User: The target is a YCII-related domain-containing protein from Pseudomonadota.

Target sequence: MWRHDVKTVVILTLKTGASGEALARLSAQETEAVWQGFATGCVRAAYGLLEGAGAVLELETATAEEAARYVDSLPYVAQGLLDVRRCALKPFSGFAMLTK

Starting nanobody sequence: DVQLVESGGGLVQPGGSLRLSCAASGFIDSINIMGWFRQAPGKEREFIGAILLHWNVTFYAVSVKGRFTISRDNSKNTLYLQMNSLRPEDTAVYYCAAQLFSLGAEAEDFDYWGQGTLVTVSS

The two are predicted to dock like this:
Amino acid sequence: MWRHDVKTVVILTLKTGASGEALARLSAQETEAVWQGFATGCVRAAYGLLEGAGAVLELETATAEEAARYVDSLPYVAQGLLDVRRCALKPFSGFAMLTK
Amino acid sequence: DVQLVESGGGLVQPGGSLRLSCAASGFIDSINIMGWFRQAPGKEREFIGAILLHWNVTFYAVSVKGRFTISRDNSKNTLYLQMNSLRPEDTAVYYCAAQLFSLGAEAEDFDYWGQGTLVTVSS
Repeated sequence: MWRHDVKTVVILTLKTGASGEALARLSAQETEAVWQGFATGCVRAAYGLLEGAGAVLELETATAEEAARYVDSLPYVAQGLLDVRRCALKPFSGFAMLTK
Repeated sequence: DVQLVESGGGLVQPGGSLRLSCAASGFIDSINIMGWFRQAPGKEREFIGAILLHWNVTFYAVSVKGRFTISRDNSKNTLYLQMNSLRPEDTAVYYCAAQLFSLGAEAEDFDYWGQGTLVTVSS
């Protein structure tokens, strides 16, 4: 039986006034947390913004709450350095017309 | 293996400006932070400022904030230090440095170092 995981897109942007020193100090821990997310299958993709200071994560978790807990635990987020926008996603509904 | 080469040092009068360059080559894809340090004779090496490459965020030591600006040219793998309103106490050998994994802003956190370029601020 297929488990229905929740896909969440997370947009992380640098909070105004974030300390560059704090970002540098925590960078190794942040990278490790994202890598551990890949290793567990929670993080499916990670990107940097082409313009502006930010990143995008694609998450797959059993629940939206699990995705939120993972994001809140990221060192940069936990230290208040980033603004977080989470978008839980559903399948594109138009594809149902293609099943015949 | 990363190589860093500084250039642009020289003699400048107080109140003047100077722009240092740091050309990076070799295995540079893994560099997360680049920065500038300086060392005057008989003093400890002093952190000047750094840029986090992923976040494109700079930060500076209090002693130079507002006078020095770090920038980069991604197409040339070059880091710049623009030094304005120079003072005699800015006289030092200036070093470019890089680290693969960001652990902080202390000299011991940086893995690769250039040879240094001398800046002399004097009448």

Expert: All structures and outcomes here are computed predictions, and none has been confirmed by experiment.

User: The first trial is W55M, numbering each chain sequentially. What does it do?

Expert: W55M is predicted to strengthen binding and gives the current lead. In CDR2, the tryptophan rests against target A53, G54, Y76 and L82. Methionine trades A53 for target L23 and adds a hydrogen bond between its backbone and that of target G54. Binder N56 gains hydrogen bonds to the target backbone at L49 and G52, although binder L52 loses target A24 and binder V57 loses target L23. The slimmer side chain may let the loop settle into better hydrogen-bonding range.

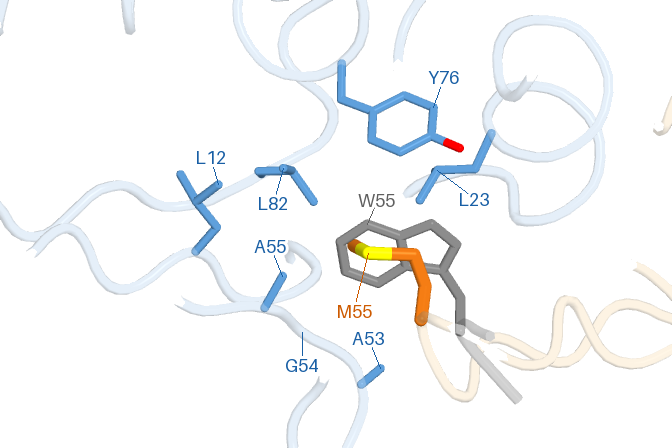
W55M is shown with the old side chain gray, the new one orange, and target L12, L23, A53, G54, A55, Y76 and L82 blue. Each close-up shows one of several predicted models, with close polar atoms joined by dashes; the text counts only contacts that most of the models share.

User: What about N56T, next door?

Expert: N56T is predicted to be strongly deleterious, so asparagine stays. Its side chain hydrogen-bonds to the backbone of target loop residues L49 and G52, whereas the threonine variant cannot be placed reliably on the target. Threonine is also polar, but its short, branched side chain probably cannot reproduce the amide's reach and geometry.

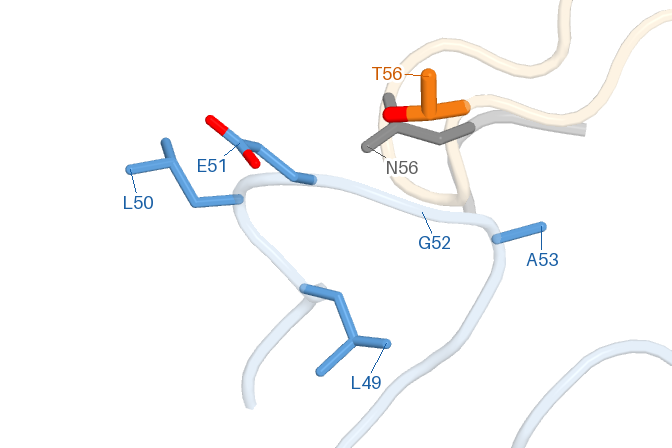
N56T is overlaid on the earlier design's pose beside target L49, L50, E51, G52 and A53.

User: How does D109Y fare?

Expert: The substitution is predicted to be neutral and is not kept. Neither aspartate nor tyrosine makes a consistent target contact from this CDR3 position, which may be why changing both charge and size matters so little.

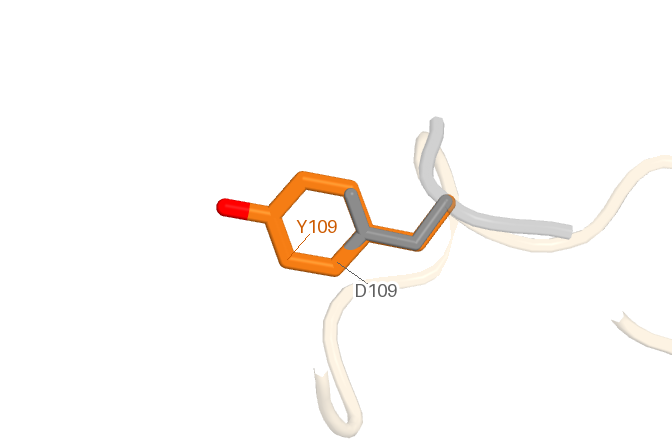
D109Y is shown with no target residue close enough to draw.

User: And F59V?

Expert: F59V is predicted to weaken binding greatly, leaving the current lead in place. This CDR2 phenylalanine lies against G20, E21 and A24 on a target helix, and with valine no dependable binding arrangement emerges. Small residues such as glycine and alanine leave a shallow surface that suits a flat ring, and valine is probably too short to cover it.

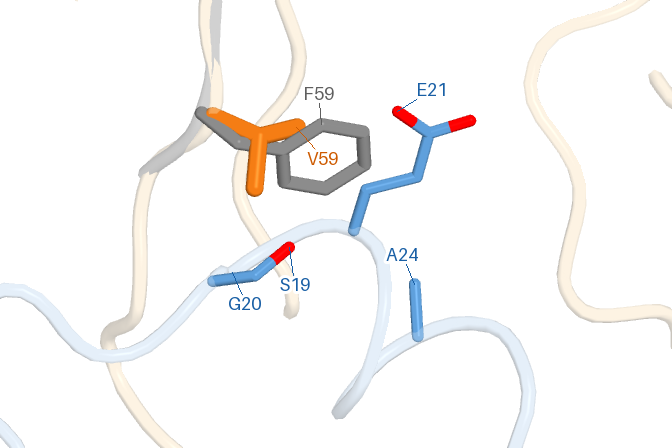
F59V is superimposed on the earlier design's pose near target S19, G20, E21 and A24.

User: What happens with L52N/M55W?

Expert: The pair is predicted to be highly deleterious and is dropped. In the current lead, binder L52 touches target L23, while binder M55 meets target L23, G54, Y76 and L82. The variant has no trustworthy placement. Since the starting design accommodates W55, suspicion falls on putting polar asparagine against a target leucine, but this trial does not separate the two substitutions.

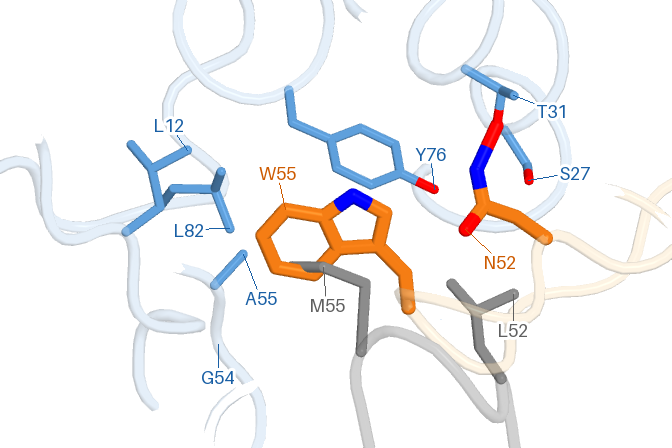
L52N/M55W is shown with target L12, S27, T31, G54, A55, Y76 and L82.

User: What does M55L do?

Expert: A large weakening of binding is predicted, and methionine is retained. Binder M55 sits among target L23, G54, Y76 and L82 and bonds to the G54 backbone, but with leucine the complex becomes uncertain. Both residues are hydrophobic and similar in size, so shape is the likely difference: leucine's branch may fit poorly where a flexible, unbranched chain can thread in.

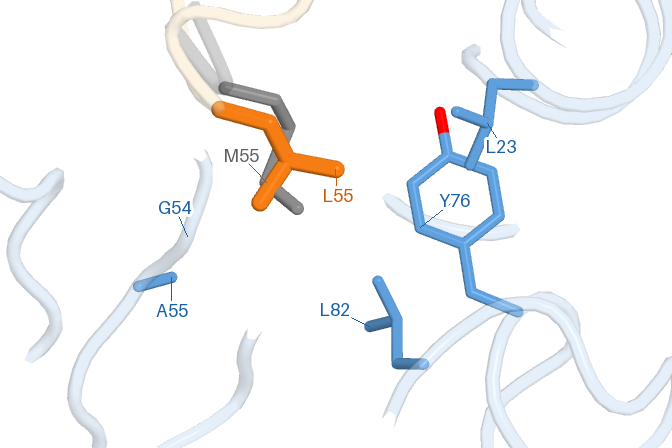
M55L appears alongside target L23, G54, A55, Y76 and L82.

User: How about A105I?

Expert: A105I is predicted to be beneficial and joins W55M in the current lead. Alanine at this CDR3 position has no persistent contact, while isoleucine reaches E21 on the target helix. Neighbouring binder E106 also gains a salt bridge with target R25. The benefit could come from the added packing, from a loop position that pairs those charges, or from both.

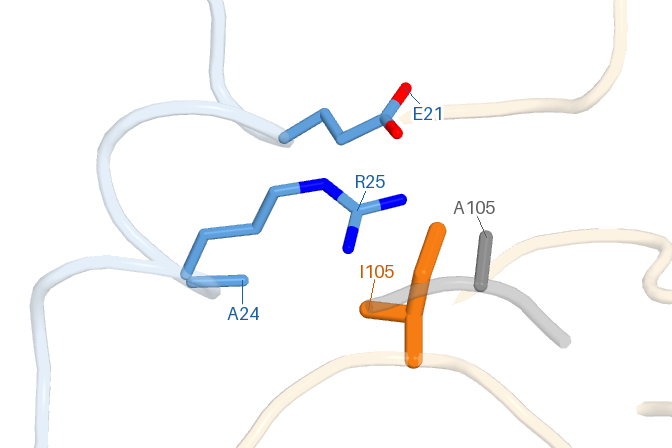
A105I is shown near target E21, A24 and R25.

User: What is the effect of M55G?

Expert: It is predicted to weaken binding severely and is not carried forward. Methionine engages target L23, G54, Y76 and L82, whereas the glycine variant finds no convincing position on the target. Glycine could in principle still bond to the target G54 backbone, which suggests that side-chain packing is needed to hold the loop there.

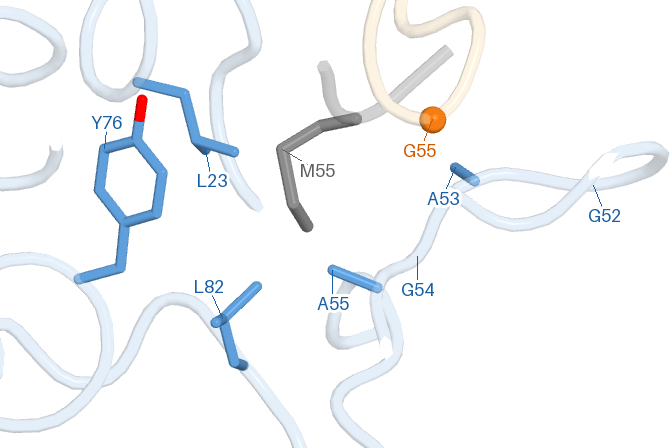
M55G is laid onto the earlier design's pose with target L23, G52, A53, G54, A55, Y76 and L82.

User: What comes of N32T/V57F?

Expert: Together they are predicted to be strongly deleterious, and neither is kept. In CDR1, threonine loses the hydrogen bond that N32 makes to target S27. In CDR2, phenylalanine keeps valine's contact with target L14 and adds G20 and L23. However, binder M55 loses target L23 and L82, and binder H54 comes away from target S27. The ring may crowd its neighbours out, though the missing hydrogen bond could matter as much.

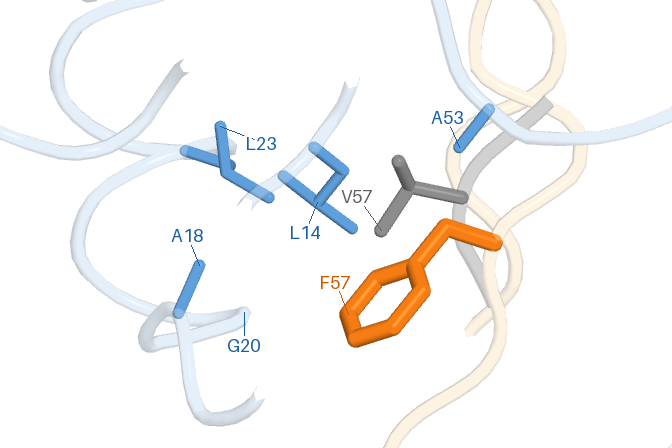
The V57F substitution is shown with target L14, A18, G20, L23 and A53.

User: And L103G/I105G?

Expert: This pair is predicted to strengthen binding, so the current lead now carries W55M, L103G and glycine at 105. Binder L103 leans on target A28, while G103 only grazes target A24, R25 and S27. Binder position 105 gives up its contact with target E21, and binder V57 picks up target G20. These contacts do not readily explain the gain. Glycine may let CDR3 lie more comfortably along the helix, but neither substitution can be credited alone.

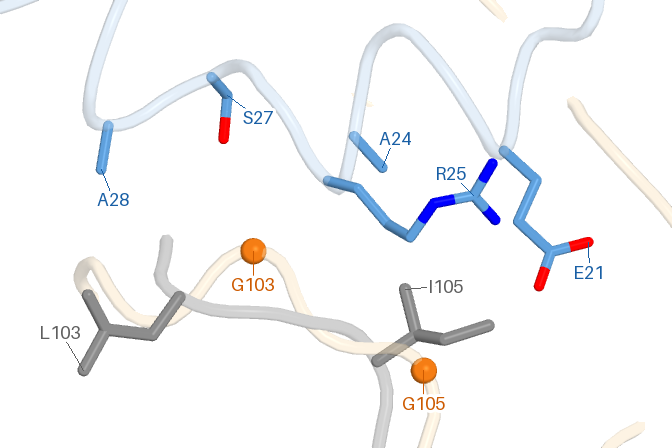
L103G/I105G is shown beside target E21, A24, R25, S27 and A28.

User: How does D29F compare?

Expert: Predicted binding is essentially unchanged, and the current lead keeps D29. This CDR1 position has no stable contact with the target as either residue, so the added ring apparently finds nothing to pack against.

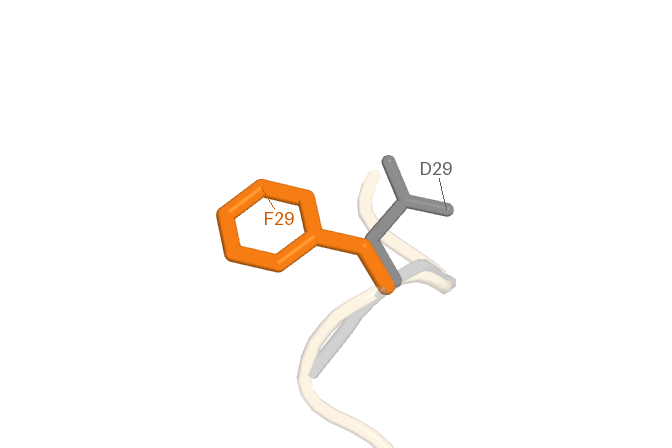
D29F appears alone, with no target residue near enough to include.

User: What about V57G?

Expert: V57G is predicted to weaken binding sharply, so valine remains. Valine contacts target L14 and G20, whereas glycine merely brushes target L23 and A53. Binder H54 also loses its packing against target S27 and Y76 and its hydrogen bond to Y76. A new hydrogen bond from binder S102 to target S27 does not compensate. Valine seems both to cover a hydrophobic patch and to support the rest of CDR2.

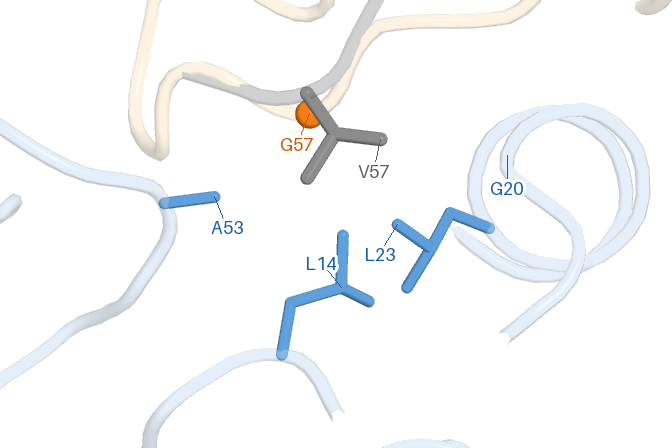
V57G is shown with target L14, G20, L23 and A53.

User: What does I33Y/L52S give?

Expert: The combination is predicted to be very deleterious and is set aside. In the current lead, binder I33 touches target A24, and binder L52 touches target L23 and A24. After the substitutions, no reliable complex is modelled. Tyrosine may be too bulky and serine too small and polar for this face of the helix, but their separate effects are unknown.

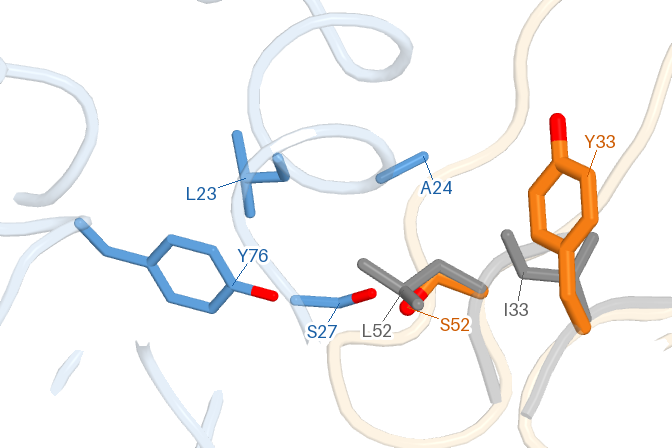
I33Y/L52S is overlaid on the earlier design's pose near target L23, A24, S27 and Y76.

User: How does M55G behave now that CDR3 has changed?

Expert: It is again predicted to be strongly deleterious, and the current lead stands. Methionine still packs with target L23, G54, Y76 and L82, and removing its side chain again leaves the binder's placement unresolved. The altered CDR3 does not appear to reduce the dependence on this site.

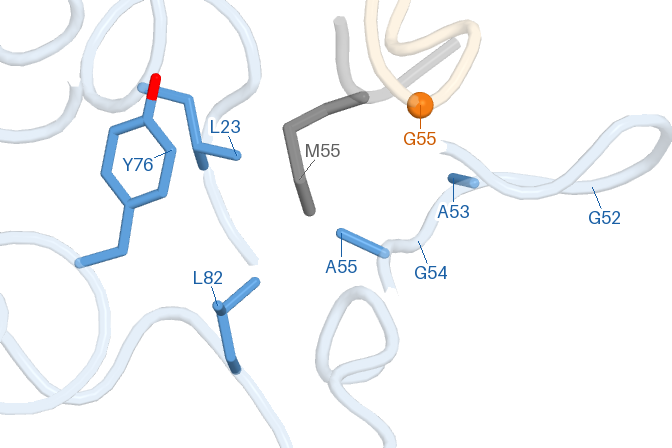
M55G is superimposed on the earlier design's pose among target L23, G52, A53, G54, A55, Y76 and L82.

User: And F59I?

Expert: Much weaker binding is predicted, so phenylalanine stays. Isoleucine still meets target G20 and E21 but no longer reaches A24. Binder I33 also loses target A24, binder V57 loses target G20, and binder N56 loses its hydrogen bond to the target L49 backbone. Taken with F59V, this suggests that a branched aliphatic side chain cannot replace the broad ring, which may help seat the surrounding residues.

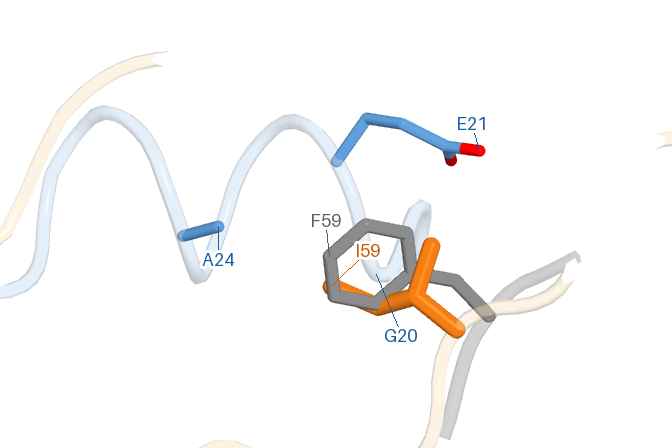
F59I is shown against target G20, E21 and A24.

User: What happens with M55F?

Expert: M55F is predicted to be beneficial and enters the current lead. Phenylalanine preserves methionine's contacts with target L23, G54, Y76 and L82, including the backbone hydrogen bond, and extends to target L12, A53 and A55. Binder V57 gains target L23, and binder G103 forms a backbone hydrogen bond with target A24, although binder H54 stops packing against target Y76. The ring plausibly fills the pocket more fully than methionine, while allowing the backbone pairing that the tryptophan design lacks.

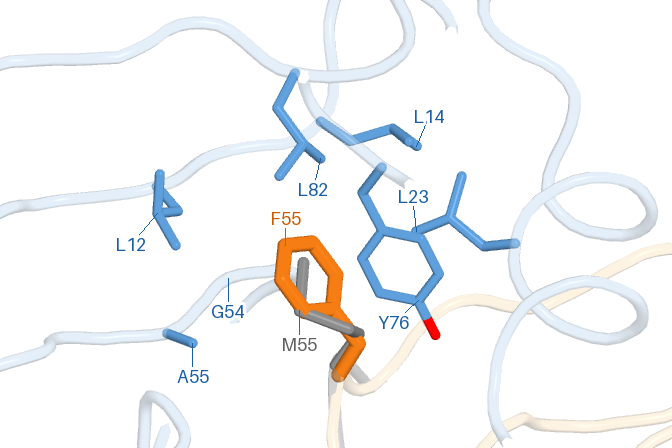
M55F is shown among target L12, L14, L23, G54, A55, Y76 and L82.

User: Which design is best overall?

Expert: It is W55F/L103G/A105G relative to the starting nanobody, and it is predicted to bind much more strongly than that design.

Final sequence: DVQLVESGGGLVQPGGSLRLSCAASGFIDSINIMGWFRQAPGKEREFIGAILLHFNVTFYAVSVKGRFTISRDNSKNTLYLQMNSLRPEDTAVYYCAAQLFSGGGEAEDFDYWGQGTLVTVSS

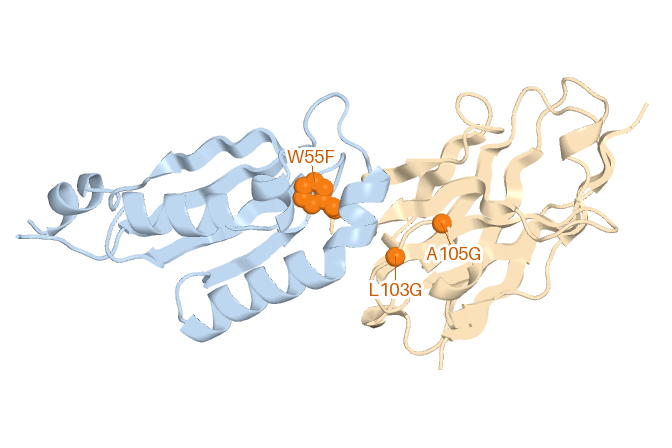
The whole final complex is shown with the target pale blue, the binder pale orange, and side chains that differ from the start as orange spheres.

User: What does this target want from a binder?

Expert: The predictions favor an interface built around CDR2. Binder position 55 does best with phenylalanine in the pocket lined by target L12, L23, Y76 and L82, with its backbone paired to target G54. Methionine is next best and tryptophan is tolerated. The predictions also favor asparagine at binder 56 to bond with the target loop backbone, compact hydrophobic valine at 57, and an aromatic ring at 59 across target G20, E21 and A24.

Around that core, hydrophobic binder I33 and L52 cover the target helix near A24, while binder N32 and H54 hydrogen-bond to target S27 and Y76, respectively. None of these is varied alone, so their individual importance is less certain. In CDR3, glycines at 103 and 105 are favored as a pair, and binder E106 forms a salt bridge with target R25 despite lying near the like charge of target E21.

The predictions argue against leucine or glycine at binder 55, threonine at 56, glycine at 57, and valine or isoleucine at 59. They also disfavor the combinations that make binder 52 polar or enlarge 57. Aromatic residues at binder 29 or 109, away from the interface, bring no expected gain.